Side-chain variants of a minibinder against a rosid terpene synthase protein

The target is a terpene synthase metal-binding domain-containing protein from rosids, possibly a single domain of it.

Target sequence: MKPSYKALLDVYEEMVQLVAEYGRQYRVEYAKNAMIRLAQSYLVEAKWTLQNYKPSFEEFKANALPTCGYAMLAITSFVGMGDIVTPETFKWAASDPKIIQASTIICRFMDDVAEHKFKHRREDDCSAIECFMEEYGVTAQEAYDVFNKHVESAWKDVNQEFLKPTEMPTEVLNRSLNLARVMDVLYREGDGYTYVGKAAKGGITSLLIEPIAV

Starting minibinder: MGFVLRKIEILTEFLMPGGDPPFNEIVIKFLYSVFMPKYALANGLEFDVEKAKELAKKRYEKYKKR

Folding the sequences together gives this model.
């Protein structure tokens, strides 16, 4: 933990040094705060694990979803952008807007389904799929179907956020869209590492982005 | 292990489309600094700072050649 904390602080200092000549060092403070919020969500999951507590599905959505880090990644990606990004961009992103919520659902739920199917979870981890199965008395496949329907609904939410007028410039919204698309690339081809890397470089994203206009 | 590193590689492709080259190197370092400790902790391993730096440098060199 301490070596990783130091490494991360060094990277934030590099960001400050790079953007300070443009008067953008304030952006790094927003990125740091987003990381703090992510760390707080890890603490919630850690407490559940230590207490052997299995949250309800709604409690899980409210408290554990941010652990995929997509809010933090979106906010951090704004630091290096041009003048299209303003202090208002960061205040908007920190308010947990719909497109960040939706991309977070896509990220976490696809991970939860995949991890359960491949049994990569640790014994003492909070498994959202197992908690859902226990709470509702359903099979694993039934839980997968519910999680996948939430992912489908979240994609509709992402697409709807691009209907004009938009809350933010499309350049900003595209960060969350691109983060959501990572999950499709990562899991579309199953367990093949080579296929995942190839798809990312091949621009498979054109199939998912093009129909954003209304 | 390999899955987490692949996720980092995909993130570099999607998070930095056509971005400022000096900041892109920092973002790549950032991604390895965030996700490798998480992987190490989840598997009962120590975070290897020098390995993370090495992987970030290799990834940036590949990204730079595009």
């Amino acid at each position: 933990m301490k070596p990783s904390y130091k490494a991360l602080l060094d990277v934030y200092e590099e960001m400050v040094q790079l953007v300070a000549e443009y008067g953008r060092q304030y952006r790094v403070e927003y990125a740091k705060n987003a990381m703090i919020r992510l760390a707080q969500s890890y603490l919630v999951e850690a407490k559940w694990t230590l207490q052997n507590y299995k949250p309800s599905f709604e409690e899980f959505k409210a408290n554990a979803l941010p652990t995929c880090g997509y809010a933090m990644l979106a906010i951090t990606s704004f630091v290096g952008m041009g003048d299209i990004v303003t202090p208002e961009t960061f205040k908007w992103a920190a308010s947990d807007p719909k497109i960040i919520q939706a991309s977070t659902i896509i990220c976490r739920f696809m991970d939860d389904v995949a991890e359960h199917k491949f049994k990569h979870r640790r014994e003492d981890d909070c498994s959202a799929i197992e908690c859902f199965m226990e709470e509702y008395g359903v099979t694993a496949q039934e839980a997968y179907d519910v999680f996948n329907k939430h992912v489908e609904s979240a994609w509709k939410d992402v697409n709807q956020e691009f209907l004009k007028p938009t809350e933010m410039p499309t350049e900003v919204l595209n960060r969350s869209l691109n983060l959501a698309r990572v999950m499709d690339v990562l899991y579309r081809e199953g367990d093949g590492y080579t296929y995942v890397g190839k798809a990312a470089k091949g621009g498979i994203t054109s199939l998912l982005i093009e129909p954003i206009a209304v | 292990m390999g899955f987490v590193l692949r996720k980092i590689e995909i993130l570099t492709e999607f998070l930095m489309p056509g971005g400022d080259p000096p900041f892109n190197e920092i973002v790549i370092k950032f991604l390895y600094s965030v996700f490798m400790p998480k992987y190490a902790l989840a598997n009962g391993l120590e975070f290897d700072v020098e390995k993370a730096k090495e992987l970030a440098k290799k990834r940036y060199e590949k990204y730079k050649k595009r």

All structures and binding effects described here are predicted by computation, and none has been measured.

1. The first variant carries V34→Y in the binder's second helix, where valine rests against target M35. It outperforms the starting design in silico, and the mutation is kept. The pose shifts, and tyrosine retains M35 while reaching target L38 and M72 and hydrogen-bonding to Y42. The ring probably fills a hydrophobic space that valine is too short to occupy.

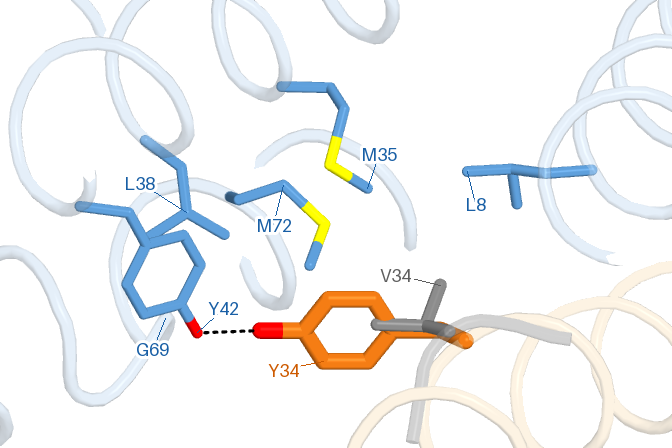
V34→Y among target M35, L38, Y42 and M72, with the old side chain gray, the new one orange and target residues blue. Here and below, any dashes link polar atoms that lie close in one sampled model; some don't hold up in repeat predictions, and the text doesn't count them.

2. F47→Q replaces a binder loop phenylalanine lying against target P3, S4 and A7. The calculation strongly disfavors the variant, so F47 stays. No reliable binding arrangement emerges, which suggests that a flexible, polar amide cannot cover these small helical residues as an aromatic ring does.

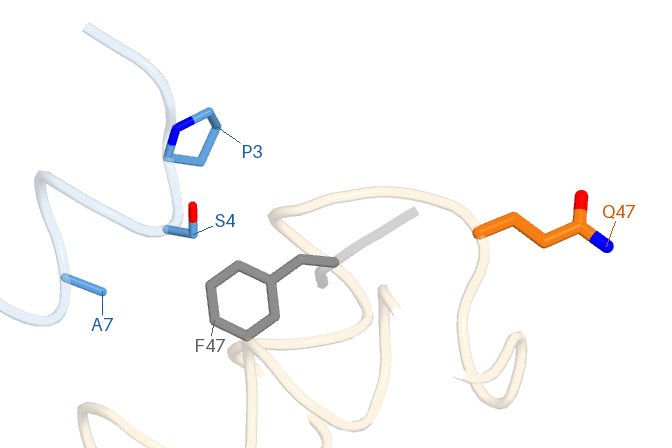
F47→Q, laid onto the earlier design's pose, beside target P3, S4 and A7.

3. L31→K alters a second-helix leucine that only grazes target L73. This variant underperforms badly in silico and is dropped. It cannot be placed on the target with confidence. So slight a contact hardly explains the loss, but lysine may bring a charge into nonpolar surroundings or disturb the binder's own packing.

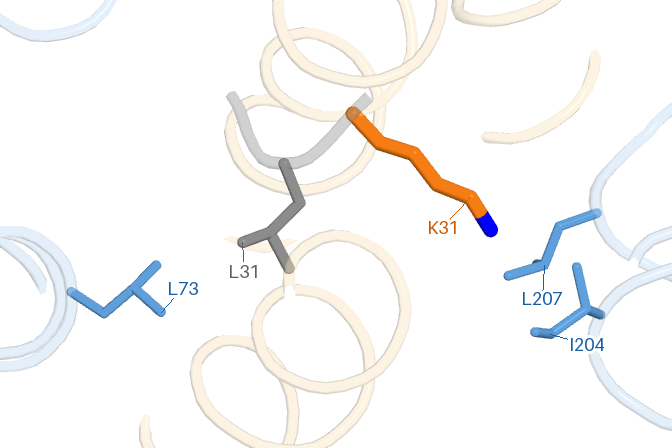
L31→K near target L73, I204 and L207.

4. In G2→P + V27→F, the first-helix glycine brushes target P211, and the second-helix valine has no stable target contact. The pair is favored by the calculation and joins Y34 in the best design so far. The proline merely skims target Y195, whereas F27 lies against target T76 and S77. Target R175 gains packing from binder L15 but loses a backbone hydrogen bond from binder P17. Added coverage by the ring is a plausible cause, although neither mutation is tested alone.

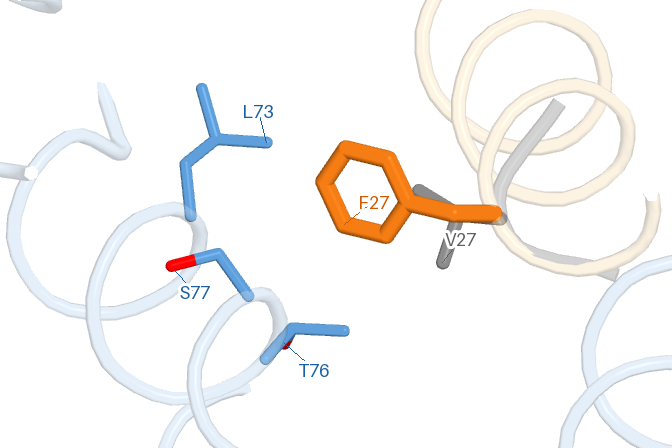
V27→F beside target L73, T76 and S77.

5. R6→P + L15→Y changes the first helix, where arginine touches target Y195 and leucine contacts target S77, R175 and L179, with a backbone hydrogen bond to R175. The variant is disfavored by the calculation and set aside. Those contacts persist, and tyrosine adds packing with target N178 and hydrogen bonds to S77 and the L73 backbone, while binder F35 loses its contact with L73. Proline may strain the helix, or the hydroxyl may not repay the cost of leaving water.

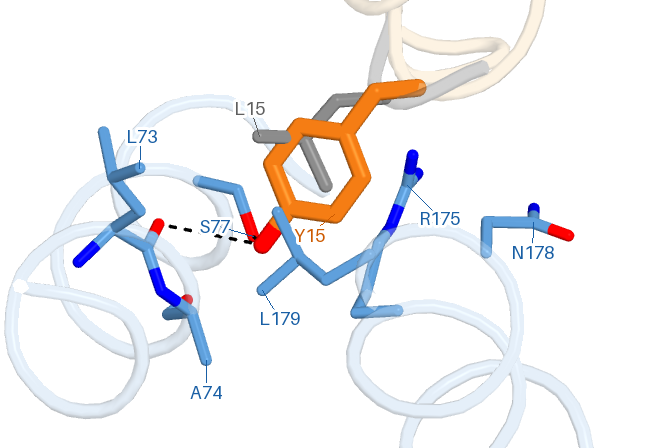
L15→Y among target L73, S77, R175, N178 and L179.

6. L11→V + S33→I shortens a side chain touching target V182 and enlarges one touching target A7 and L8. The calculation finds little difference, and neither mutation is retained. Both new residues keep the same partners. Elsewhere, gains such as binder K29 meeting target V11 accompany the loss of contact between binder F47 and target P3. Both sites appear tolerant, unless opposing effects cancel.

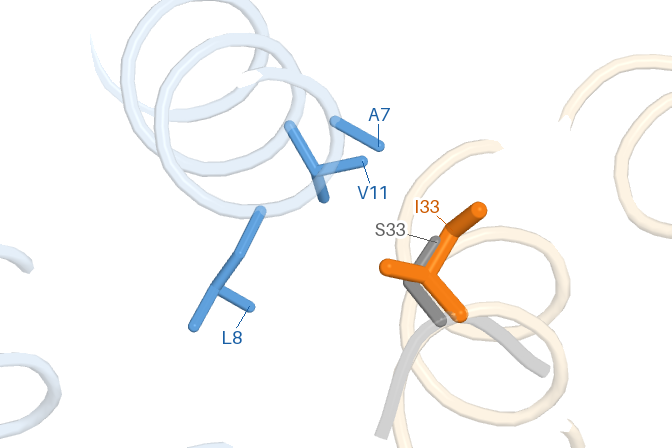
S33→I beside target A7, L8 and V11.

7. S33→F + Y34→V replaces the serine beside target A7 and L8 and the tyrosine engaging target M35, L38, M72 and Y42. In silico the variant is about level with the best design so far, which stands. F33 contacts target A7 and V11, while V34 only brushes its neighbors. Since valine alone is inferior to tyrosine here, the new ring and added contacts from binder K29 and V49 may be compensating.

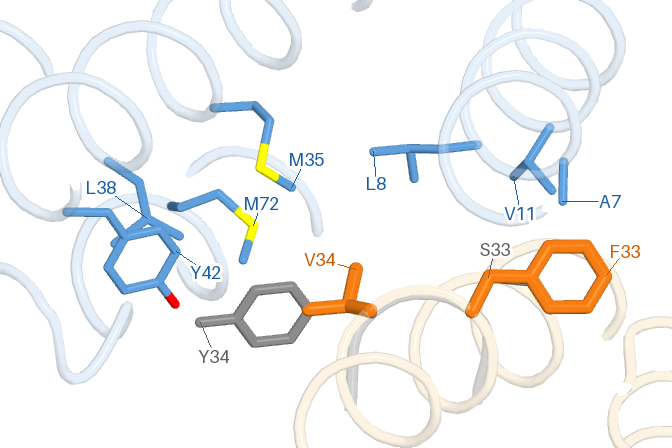
S33→F + Y34→V with target A7, V11, M35, L38, Y42 and M72.

8. K7→N + F47→W exchanges a lysine that forms a salt bridge with target D111 and touches L186, along with the loop ring over target P3 and S4. The variant is heavily disfavored by the calculation and discarded. In a shifted pose, asparagine keeps only L186, and tryptophan finds no lasting contact. Binder F3, S33 and K38 also lose interactions. The lost charge pair could contribute, as could an indole too large for the phenylalanine's site.

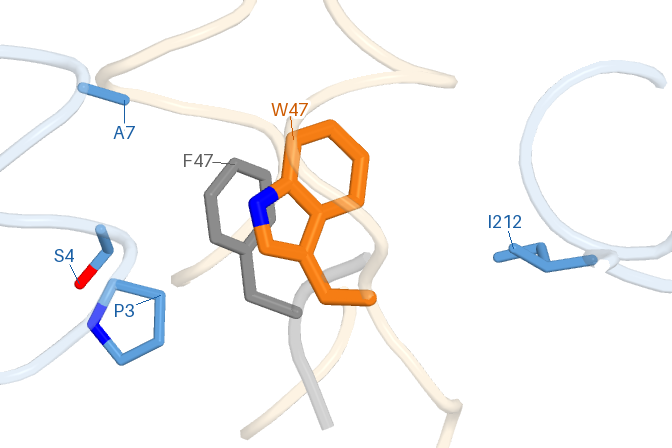
F47→W near target P3, S4, A7 and I212.

9. I10→F + L31→Y substitutes aromatic rings for an isoleucine on target V182, V185 and L186 and the leucine grazing target L73. It underperforms by a wide margin in silico and is not kept. F10 adds target L207 and Y31 still barely reaches L73, but the pose moves, and binder L11, F27 and F35 lose contacts. Extra bulk at either site may push the helices out of place.

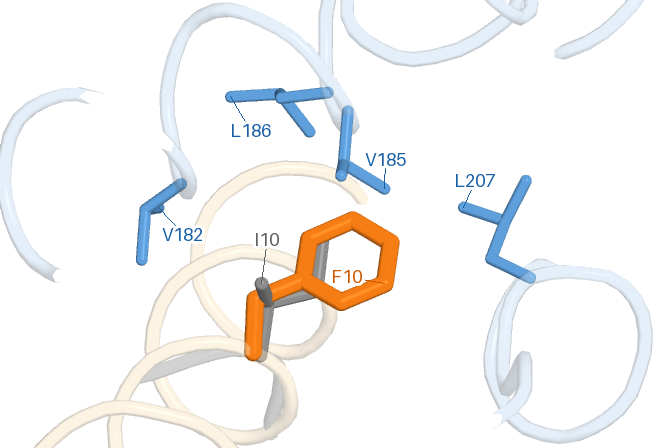
I10→F among target V182, V185, L186 and L207.

10. I10→K + Y34→F puts a charge on the same target patch of V182, V185 and L186 and removes the hydroxyl bonded to target Y42. The calculation shows no clear preference, so I10 and Y34 remain. Lysine still contacts V182 and V185, presumably through its aliphatic stem, while binder R6 takes up L186. F34 retains target M35, L38 and M72, suggesting that the ring matters more than the hydrogen bond.

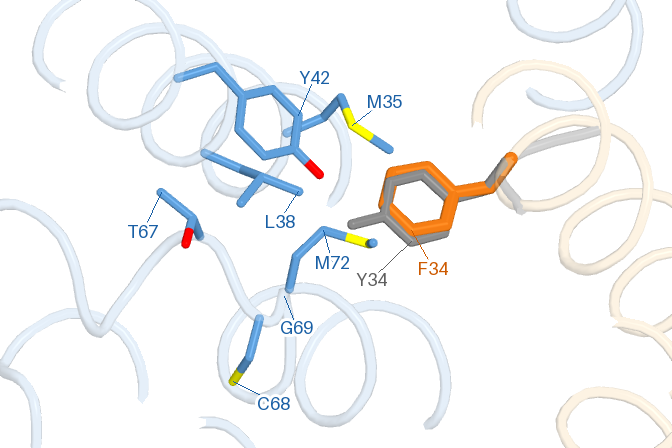
Y34→F among target M35, L38, Y42 and M72.

11. F23→P + F30→Y alters two second-helix rings. Binder F23 covers target M15, L18, V79 and G80, and binder F30 sits among target L8, V11, Y12, M15, M35, M72 and T76. Sharply disfavored by the calculation, the variant is abandoned. It yields no trustworthy pose. Proline removes a ring and may distort the helix, while tyrosine may bury an unpaired hydroxyl; their effects cannot be separated.

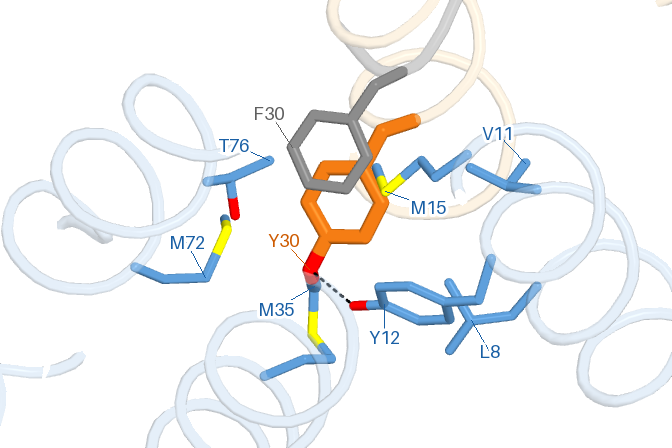
F30→Y among target L8, V11, Y12, M15, M35, M72 and T76.

12. I10→L + P17→E changes the isoleucine on target V182, V185 and L186 and a loop proline at the edge of target R175. Performance in silico is essentially unchanged, and neither mutation is adopted. Leucine preserves the packing, E17 makes a backbone hydrogen bond to R175, and binder R6 gains target L186 and a salt bridge with E189. Competition from water may leave the added polar interactions with little net value.

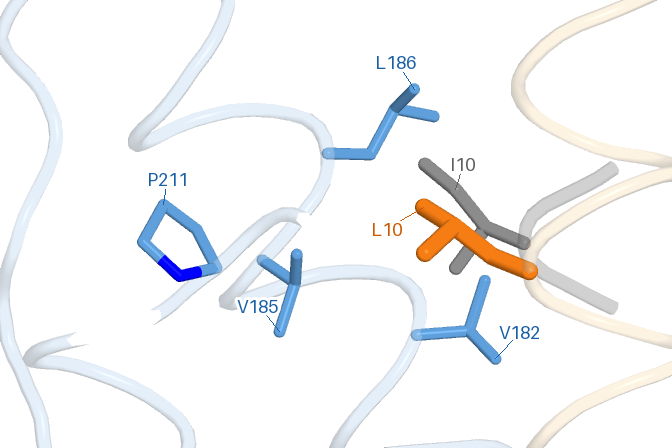
I10→L beside target V182, V185, L186 and P211.

13. M16→L + Y60→W involves a first-helix methionine lightly touching target R175 and a third-helix tyrosine with no persistent target contact. The variant outperforms the best design so far in silico, and both mutations are carried forward. Leucine still only skims R175 and tryptophan gains no steady partner, so the contacts do not explain the result. An effect on the binder's own fold is possible.

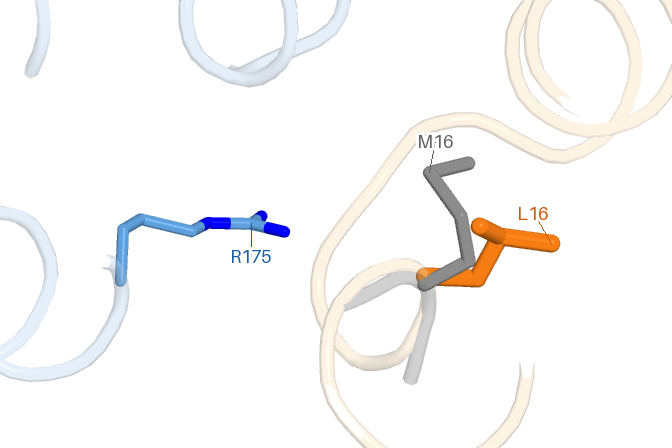
M16→L beside target R175.

14. L15→F + F35→D replaces the leucine against target S77, R175 and L179 and a second-helix phenylalanine against target L73. The calculation disfavors this variant greatly, and it goes no further. F15 keeps the leucine's contacts and adds L73, but D35 makes no stable contact. As the pose shifts, binder F14 loses its packing with target N178, and binder Y34 its hydrogen bond to target Y42. A carboxylate beside a nonpolar surface is a likely liability, though crowding by F15 may also contribute.

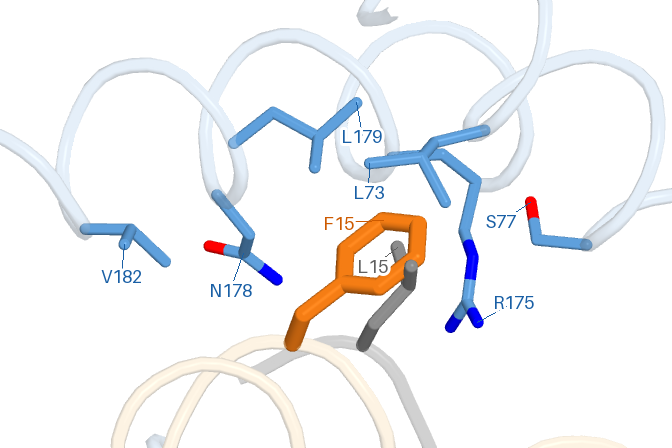
L15→F among target L73, S77, R175 and L179.

15. L11→M changes the first-helix leucine that meets target V182. The variant is neither favored nor disfavored by the calculation, and leucine stays. Methionine keeps V182 and extends to target Y70 and L73, but the cost of ordering a more flexible chain may offset that reach.

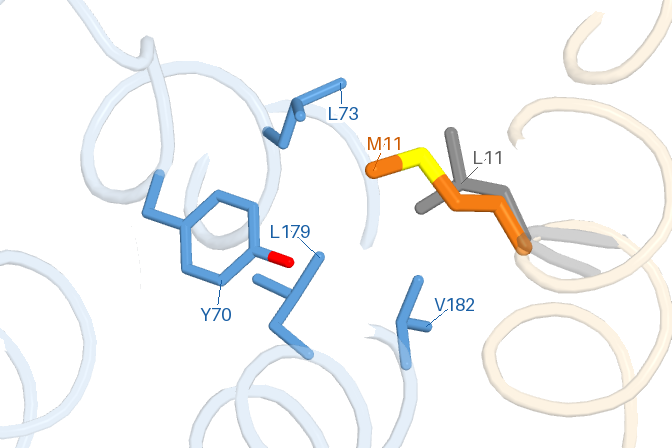
L11→M among target Y70, L73, L179 and V182.

The best design overall is variant 13, which carries G2→P + M16→L + V27→F + V34→Y + Y60→W and far outperforms the start in silico.

Final sequence: MPFVLRKIEILTEFLLPGGDPPFNEIFIKFLYSYFMPKYALANGLEFDVEKAKELAKKRWEKYKKR

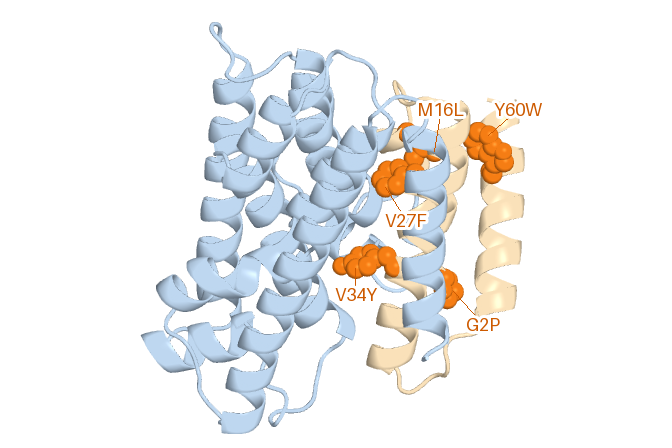
The final complex, with the target pale blue, the binder pale orange and side chains that differ from the start as orange spheres.

The predictions favor a largely hydrophobic face spread over two binder helices. On the first, F3, I10, L11, F14 and L15 cover the target stretch from R175 to Y187. Moderately sized aliphatic chains suit binder positions 10, 11 and 15, with some latitude at 10 and 11. On the second, F23, I26 and F30 gather around target M15, F27 covers target T76 and S77, and K29 pairs with target E14. The clearest preferences, each isolated by a single mutation, are for tyrosine over valine at binder position 34, leucine over lysine at 31 and phenylalanine over glutamine at 47. Phenylalanine may also serve at 34.

On the less certain evidence of paired mutations, the predictions favor avoiding proline at binder positions 6 and 23, tyrosine at 30, a negative charge at 35 and greater bulk at 10, 15, 31 or 47. Lysine is the safer choice at 7, although its salt bridge with target D111 is absent from the final model. Added contacts alone do not ensure better predicted binding, particularly when existing hydrophobic packing is lost in exchange.